The target was the TsaB subunit of N6-L-threonylcarbamoyladenine synthase from Candidatus Campylobacter infans.

Target sequence: MLKKMKKIDLLVIALGAPLLVGVYENGSLIESKSFDEQASEALILALCDFNQKYHIQKIIYANTPGSFMGLKVAFVILKSYAIAKDCELFGVSGFALNAGGAIRANKNFCFVQENGKITLKKAEPTSFVLPQSLNDLSLSAQAEPVYCIEPV

Starting nanobody, numbered sequentially along the chain: QVQLQESGGGLVQAGGSLRLSCAVSGSTFIFDDMGWYRQAPGKQREFVASIMYNGLPIYRDSVKGRFTISRDNAKNTVYLQMNSLKPEDTAVYYCNADTDYGGLSGRAEDYWGQGTQVTVSS

Predicted starting complex, target first:
Amino acid sequence: MLKKMKKIDLLVIALGAPLLVGVYENGSLIESKSFDEQASEALILALCDFNQKYHIQKIIYANTPGSFMGLKVAFVILKSYAIAKDCELFGVSGFALNAGGAIRANKNFCFVQENGKITLKKAEPTSFVLPQSLNDLSLSAQAEPVYCIEPV
Amino acid sequence: QVQLQESGGGLVQAGGSLRLSCAVSGSTFIFDDMGWYRQAPGKQREFVASIMYNGLPIYRDSVKGRFTISRDNAKNTVYLQMNSLKPEDTAVYYCNADTDYGGLSGRAEDYWGQGTQVTVSS
Repeated sequence: MLKKMKKIDLLVIALGAPLLVGVYENGSLIESKSFDEQASEALILALCDFNQKYHIQKIIYANTPGSFMGLKVAFVILKSYAIAKDCELFGVSGFALNAGGAIRANKNFCFVQENGKITLKKAEPTSFVLPQSLNDLSLSAQAEPVYCIEPV
Repeated sequence: QVQLQESGGGLVQAGGSLRLSCAVSGSTFIFDDMGWYRQAPGKQREFVASIMYNGLPIYRDSVKGRFTISRDNAKNTVYLQMNSLKPEDTAVYYCNADTDYGGLSGRAEDYWGQGTQVTVSS
């Protein structure tokens, strides 16, 4: 007899430490993990653990804004899983996951959203929070990283 | 081996212009941040300008409107166009490049050039 695995969605926030991974059943948060170190390996291990425990229907990840290498590494890992397991991958704005606060860009600066534009400022980054419900997130089917570009 | 090489410094009269360049060699990465710092004799090194891989610039207030930073990711090169130069802009200008995986990796890289002298005479 095949074991029935609960159908879930994942939300991955990898825009800064800690890495946050949330498990959602019918849009409601049921389990979460937080990782402070070896974040690329931590994400791979979390996917492996959840793949053994759950049937993953879709993955949502914060695909903007973030560091170039941070966004690229997260996308490669999650896209590879999505292809291998035939699951959907969606993007969401990181600003939707920290109440519109600052997001770490590099050692000196954060991304801030002002008047509909993204700029760099010296600021303290705002912590991300896994929402209790996925229902209010605006998902993008274009899951590639969005590397913010402004005219120079 | 990663190396940053500045060029374009020199002596210029007040009100003049200079264009600094910094080329990165030996890198296998696109740096998240590239920029310029400067240090006058007897002073601490200070931030001048930086630009992210995506073209987002930031400037020290005293140079905003006079200096323009740009980067060419294909050439792994950053530029600083310095207009309306003042004697107080006299310093050694250092190129900086770094990468921070946003906490996703255990690796952060921070590289500096050897500096290029900019001297603005009255």

Every structure and binding effect described here was computed, not measured.

The first trial was Ile58Asp, in the binder's CDR2, where isoleucine rested against the target's Phe109 and Leu120. On this prediction, the edit made binding weaker. The variant had no reliable pose, plausibly because a charge is costly beside two hydrophobic side chains. The starting design remained the incumbent, our best so far.

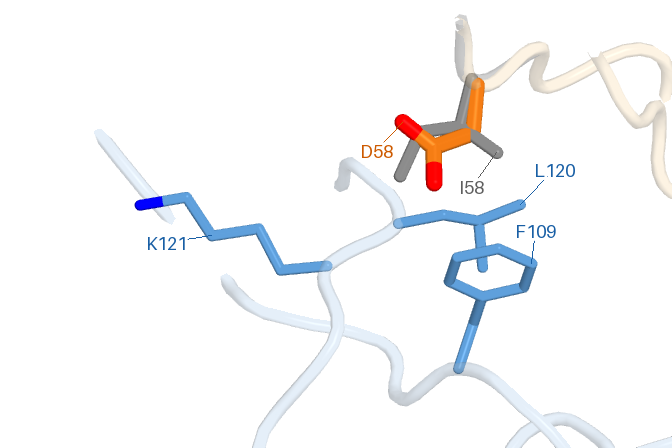
Ile58Asp laid onto the earlier pose near target Phe109, Leu120 and Lys121, with the old side chain gray, the new orange and target residues blue. In every panel, a dashed line is a polar contact in that particular model; the text goes by what most predictions agree on, which may be fewer bonds.

Next came Ile30Leu in CDR1, at a residue touching the target's Phe68. Once leucine was in the sequence, predicted affinity was essentially unchanged. It met the same ring, so either isomer apparently served, and the incumbent stayed.

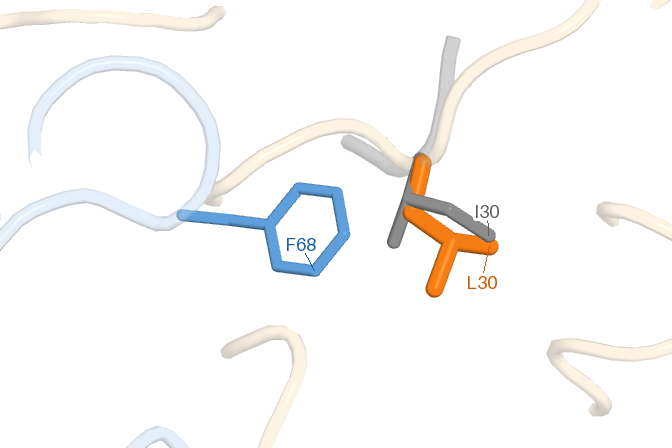
Ile30Leu beside target Phe68.

Asp33Leu replaced a CDR1 aspartate that lay against the target's Asn106 and hydrogen-bonded to it. Bearing this substitution, the binder was modelled to bind about as strongly as before. Leucine touched the target's Phe109 instead, and the binder's Asp98 traded its salt bridge to target Lys107 for a hydrogen bond to Asn106. Gains and losses may have cancelled; the edit was not kept.

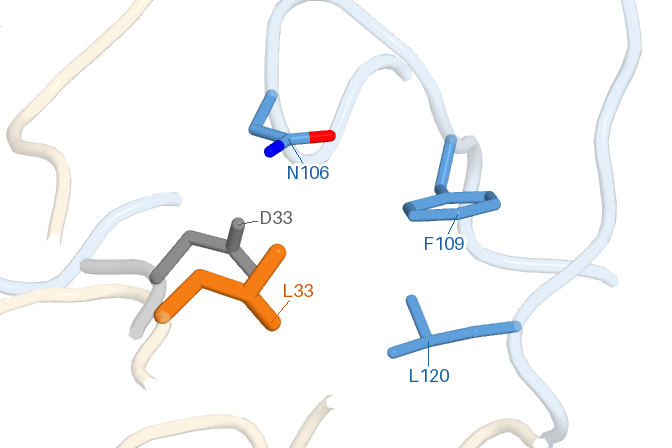
Asp33Leu with target Asn106, Phe109 and Leu120.

Asp33Glu lengthened that same partner of target Asn106 by one carbon. With glutamate, the binder's predicted hold on the target loosened. No dependable pose emerged to explain why, but since leucine had been tolerated, reach may have mattered more than charge. Aspartate stayed.

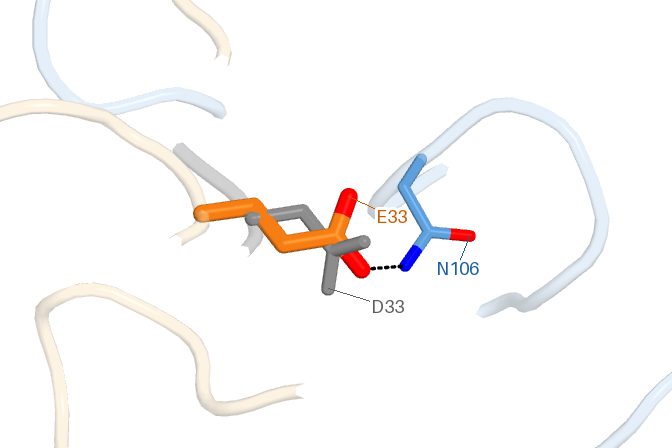
Asp33Glu near target Asn106.

Gly102Phe put a ring into CDR3, where glycine only grazed the target's Gly16 and Ala17. The computed verdict was that this was probably a neutral change. The ring found no lasting partner, and the binder's Leu104 lost a backbone hydrogen bond to target Ser40. The added bulk seemed to buy nothing, and the incumbent stood.

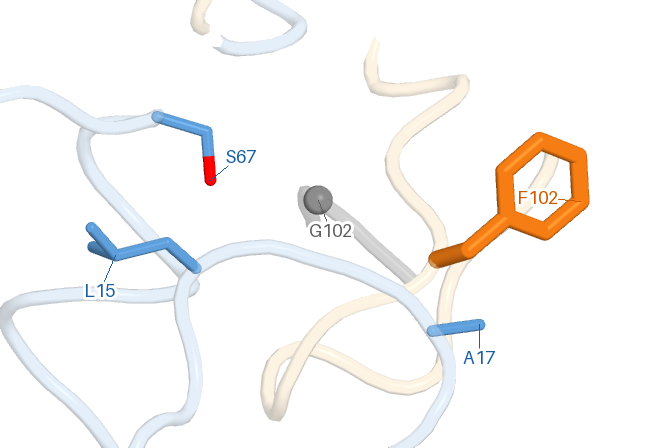
Gly102Phe with target Leu15, Ala17 and Ser67.

Gly102Thr placed a smaller, branched residue beside the same target Gly16 and Ala17. The modelled interaction between the target and this variant benefited. Threonine settled against Gly16, while the binder's Asp32 gained a hydrogen bond to target Ser67 and its Asp100 reached target Met69. A compact side chain perhaps fitted where a ring could not, and steadied the loop. This became the incumbent.

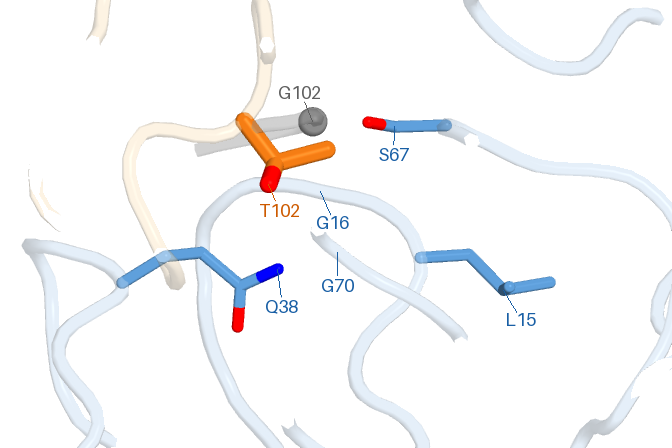
Gly102Thr with target Leu15, Gly16, Gln38, Ser67 and Gly70.

Asp32Glu extended a CDR1 residue that touched the target's Ser67 and hydrogen-bonded to it and to the Phe68 backbone. The prediction was that this made binding stronger. Glutamate gave up the bond to Ser67, but lay along Ser67 and Phe68 and bonded to the backbones of both Phe68 and Met69. The extra carbon likely brought the carboxylate within reach of both amide groups. The binder's Tyr53 lost contacts, but its Thr102 gained a backbone bond to target Ala17. The edit joined Thr102 in the incumbent.

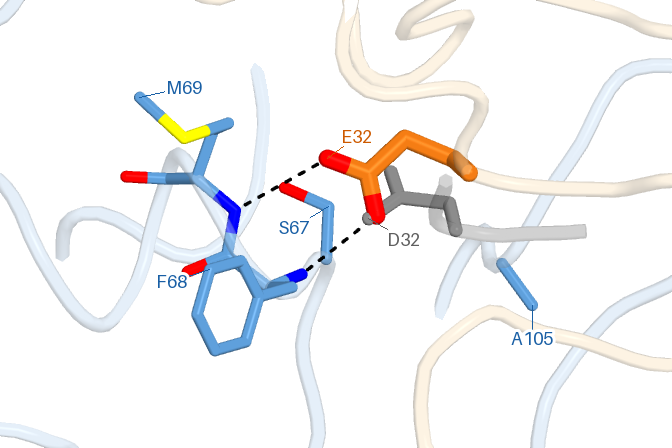
Asp32Glu with target Ser67, Phe68, Met69 and Ala105.

Tyr53Asp removed a CDR2 ring that leaned on the target's Phe68. Once aspartate was in place, computed affinity was much lower. It formed a salt bridge with target Lys72, but the ring contact vanished and the binder's Glu32 lost its bond to the Phe68 backbone. An ion pair apparently could not replace aromatic packing, and a second acid may have disturbed Glu32. Tyrosine was retained.

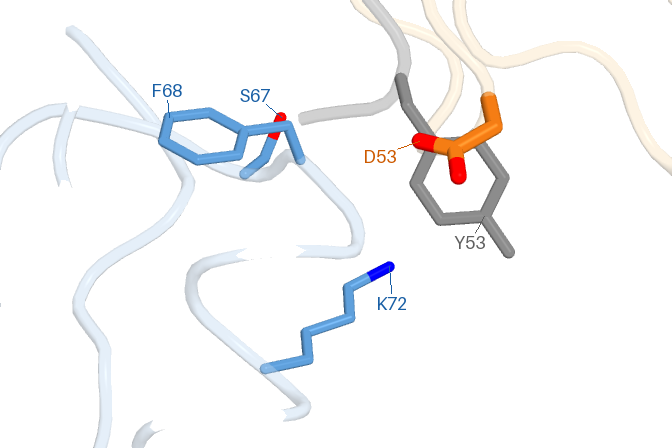
Tyr53Asp with target Ser67, Phe68 and Lys72.

Tyr101Pro changed a CDR3 residue lying against the target's Asn106 and Lys107. Carrying proline, the binder was predicted to bind less strongly. Proline reached only Asn106, and the binder's neighbouring Thr102 lost its backbone bond to target Ala17. A smaller surface and a constrained backbone may both have contributed. The incumbent held.

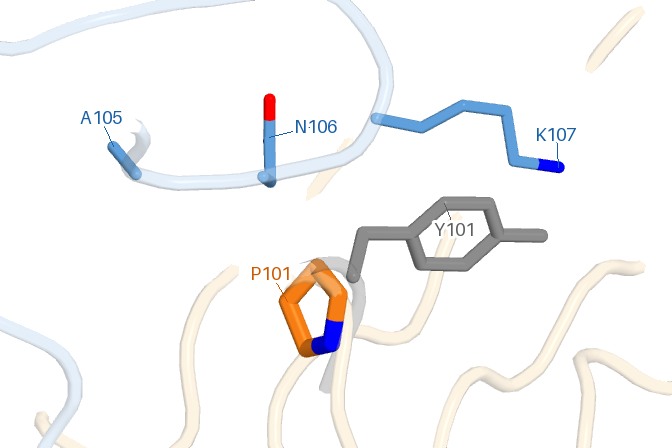
Tyr101Pro with target Ala105, Asn106 and Lys107.

Asp98Phe, also in CDR3, replaced an acid that formed a salt bridge with the target's Lys107. With phenylalanine, the modelled grip loosened sharply. The ring made no persistent contact, the pose shifted, and the binder's Leu56 came away from target Phe111. Putting bulk in place of a small charged anchor probably displaced the binder, and the edit was dropped.

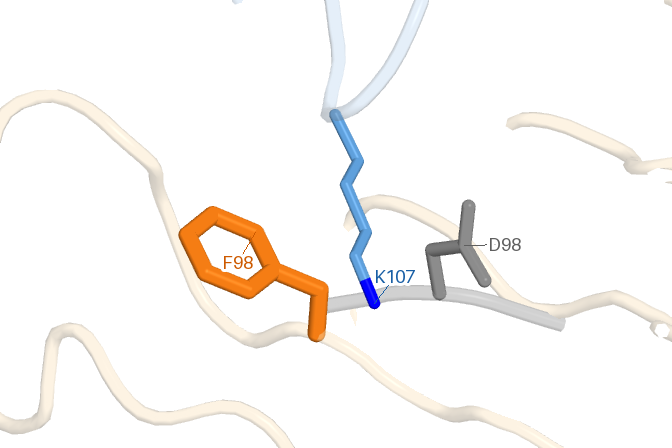
Asp98Phe near target Lys107.

Asp33Tyr returned to the CDR1 aspartate that hydrogen-bonded to target Asn106. The computed verdict was that this was probably a far worse binder. Tyrosine still touched Asn106, but without the bond, and the pose moved, separating the binder's Met52 from target Ala105 and its Leu56 from target Phe111. Together with the leucine and glutamate variants, this suggested little room for a longer side chain. Aspartate remained.

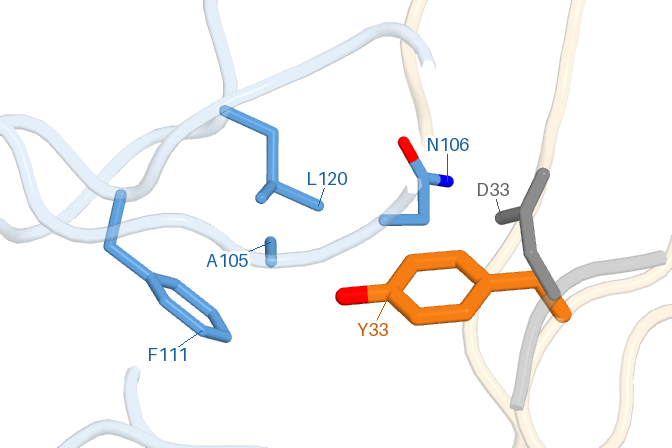
Asp33Tyr with target Ala105, Asn106, Phe111 and Leu120.

Asn54Ser shortened a CDR2 residue in contact with the target's Tyr147. In the model, the interaction with this variant improved. Serine kept that contact and added a hydrogen bond to the backbone of target Cys148, while the binder's Pro57 met target Glu150. The smaller polar residue may have let the two loops draw closer. It entered the incumbent alongside Glu32 and Thr102.

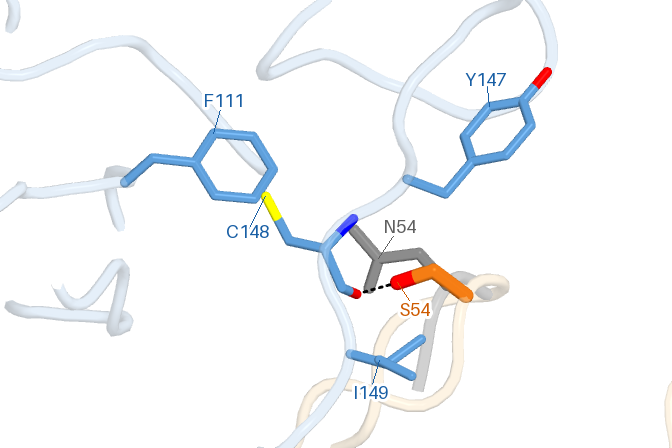
Asn54Ser with target Phe111, Tyr147, Cys148 and Ile149.

Leu104Ile altered a CDR3 residue nestled among the target's Ala14, Gly16, Ala17, Leu19 and Ala39, with backbone-to-backbone bonds to Gln38 and Ala39. On this prediction, it made binding little different. Isoleucine kept most of those neighbours, exchanging Ala17 for Gly70 and losing the Gln38 bond. This largely nonpolar site seemed to accept either shape, and leucine stayed.

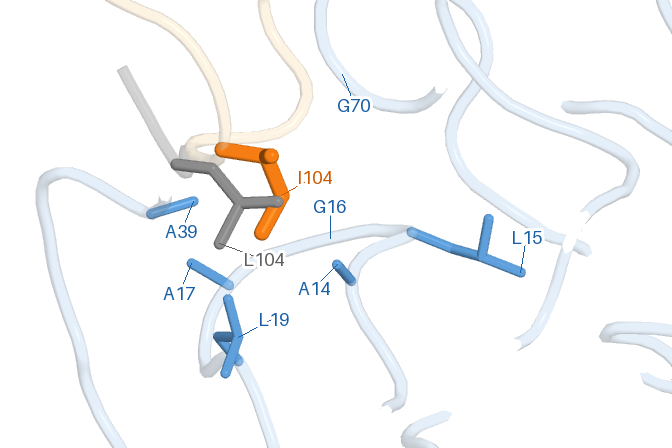
Leu104Ile with target Ala14, Leu15, Gly16, Ala17, Leu19, Ala39 and Gly70.

Leu56Val trimmed a CDR2 side chain that sat against the target's Phe111, Leu120, Cys148 and Ile149. Once valine was in the sequence, expected affinity fell steeply. Only the Ile149 contact survived, and the binder's Ser54 and Pro57 lost their links to target Cys148 and Glu150. Valine was presumably too short to span this hydrophobic patch, so greasiness alone was not enough. The incumbent was kept.

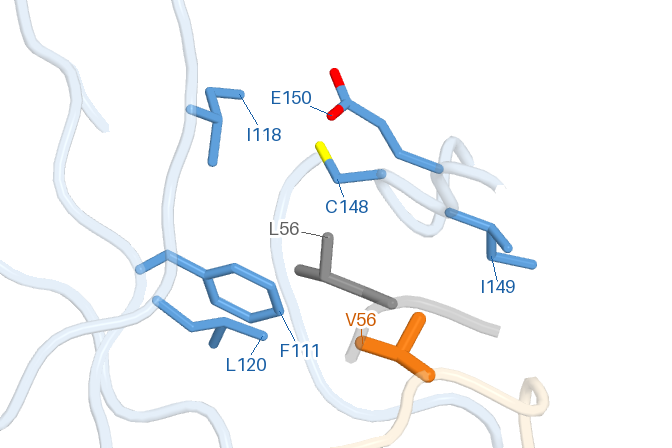
Leu56Val with target Phe111, Ile118, Leu120, Cys148, Ile149 and Glu150.

Ser54Pro replaced the CDR2 serine that touched target Tyr147 and bonded to the Cys148 backbone. Bearing proline, the binder was computed to bind much less strongly. Proline had no stable contact, and the binder's Leu56 slipped off target Phe111. It cannot donate a hydrogen bond and restricts the backbone, either of which could have unsettled the loop. Serine was retained.

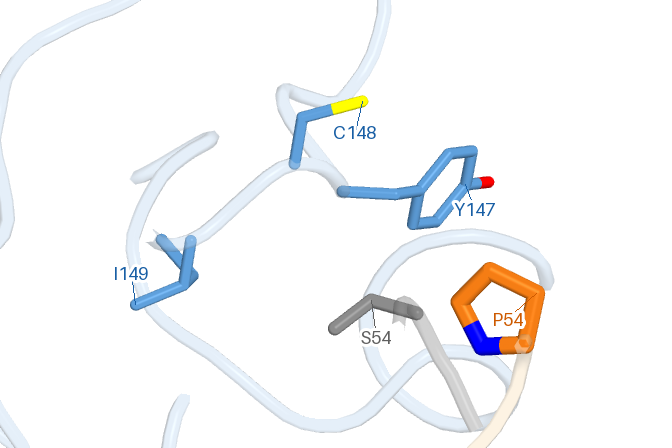
Ser54Pro with target Tyr147, Cys148 and Ile149.

Asp98Trp revisited the CDR3 acid, which now lay against target Lys107 as well as pairing with its charge. With tryptophan, the predicted hold slackened greatly. The ring did touch target Asn106 and Lys107, but the salt bridge was gone and the pose shifted, costing the binder's Ser54 its bond to target Cys148. As with phenylalanine, aromatic bulk seemed a poor substitute for the charge, and the edit was discarded.

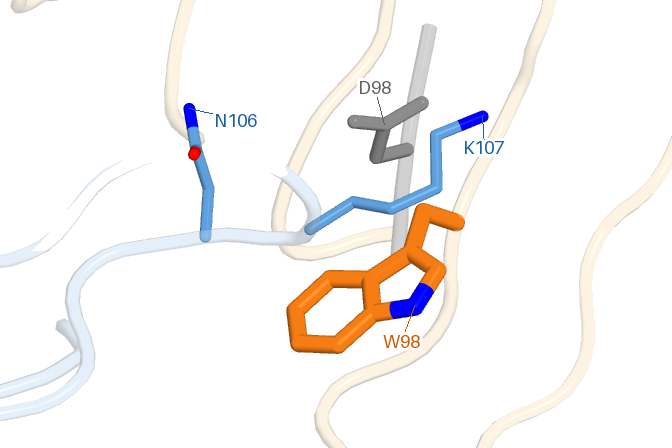
Asp98Trp with target Asn106 and Lys107.

The best design overall therefore carried Asp32Glu, Asn54Ser and Gly102Thr. It was predicted to bind far better than the starting nanobody, with a confidently modelled interface.

Final sequence: QVQLQESGGGLVQAGGSLRLSCAVSGSTFIFEDMGWYRQAPGKQREFVASIMYSGLPIYRDSVKGRFTISRDNAKNTVYLQMNSLKPEDTAVYYCNADTDYTGLSGRAEDYWGQGTQVTVSS

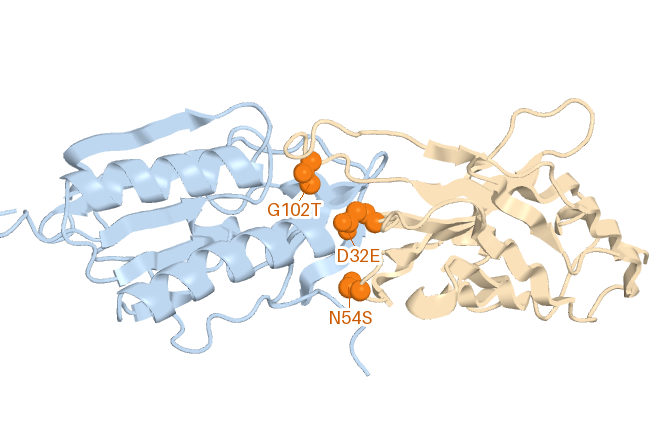
The final complex, with the target pale blue, the binder pale orange and the side chains that differ from the start as orange spheres.

So what did this target want from a binder? The predictions favored hydrophobic side chains with enough reach: leucine at binder position 56 and isoleucine at 58, covering the target's Phe109, Phe111, Leu120 and Ile149, and tyrosine at 53 against its Phe68. They favored acids in particular places, glutamate at 32 for the backbone of target Phe68 and Met69, and aspartate at 98 for target Lys107. Small polar residues did best at binder positions 54 and 102, serine beside target Cys148 and threonine beside target Ala17. Tyrosine at 101 covered target Asn106 and Lys107. Leucine and isoleucine served about equally at 30 and at 104, as did aspartate and leucine at 33.

The changes to avoid, by these predictions, were aspartate at binder positions 53 or 58, shortening 56 to valine, glutamate or tyrosine at 33, aromatic rings at 98, and proline at 54 or 101. Each modelled gain came from a modest change in size that brought a side chain up against the target's backbone.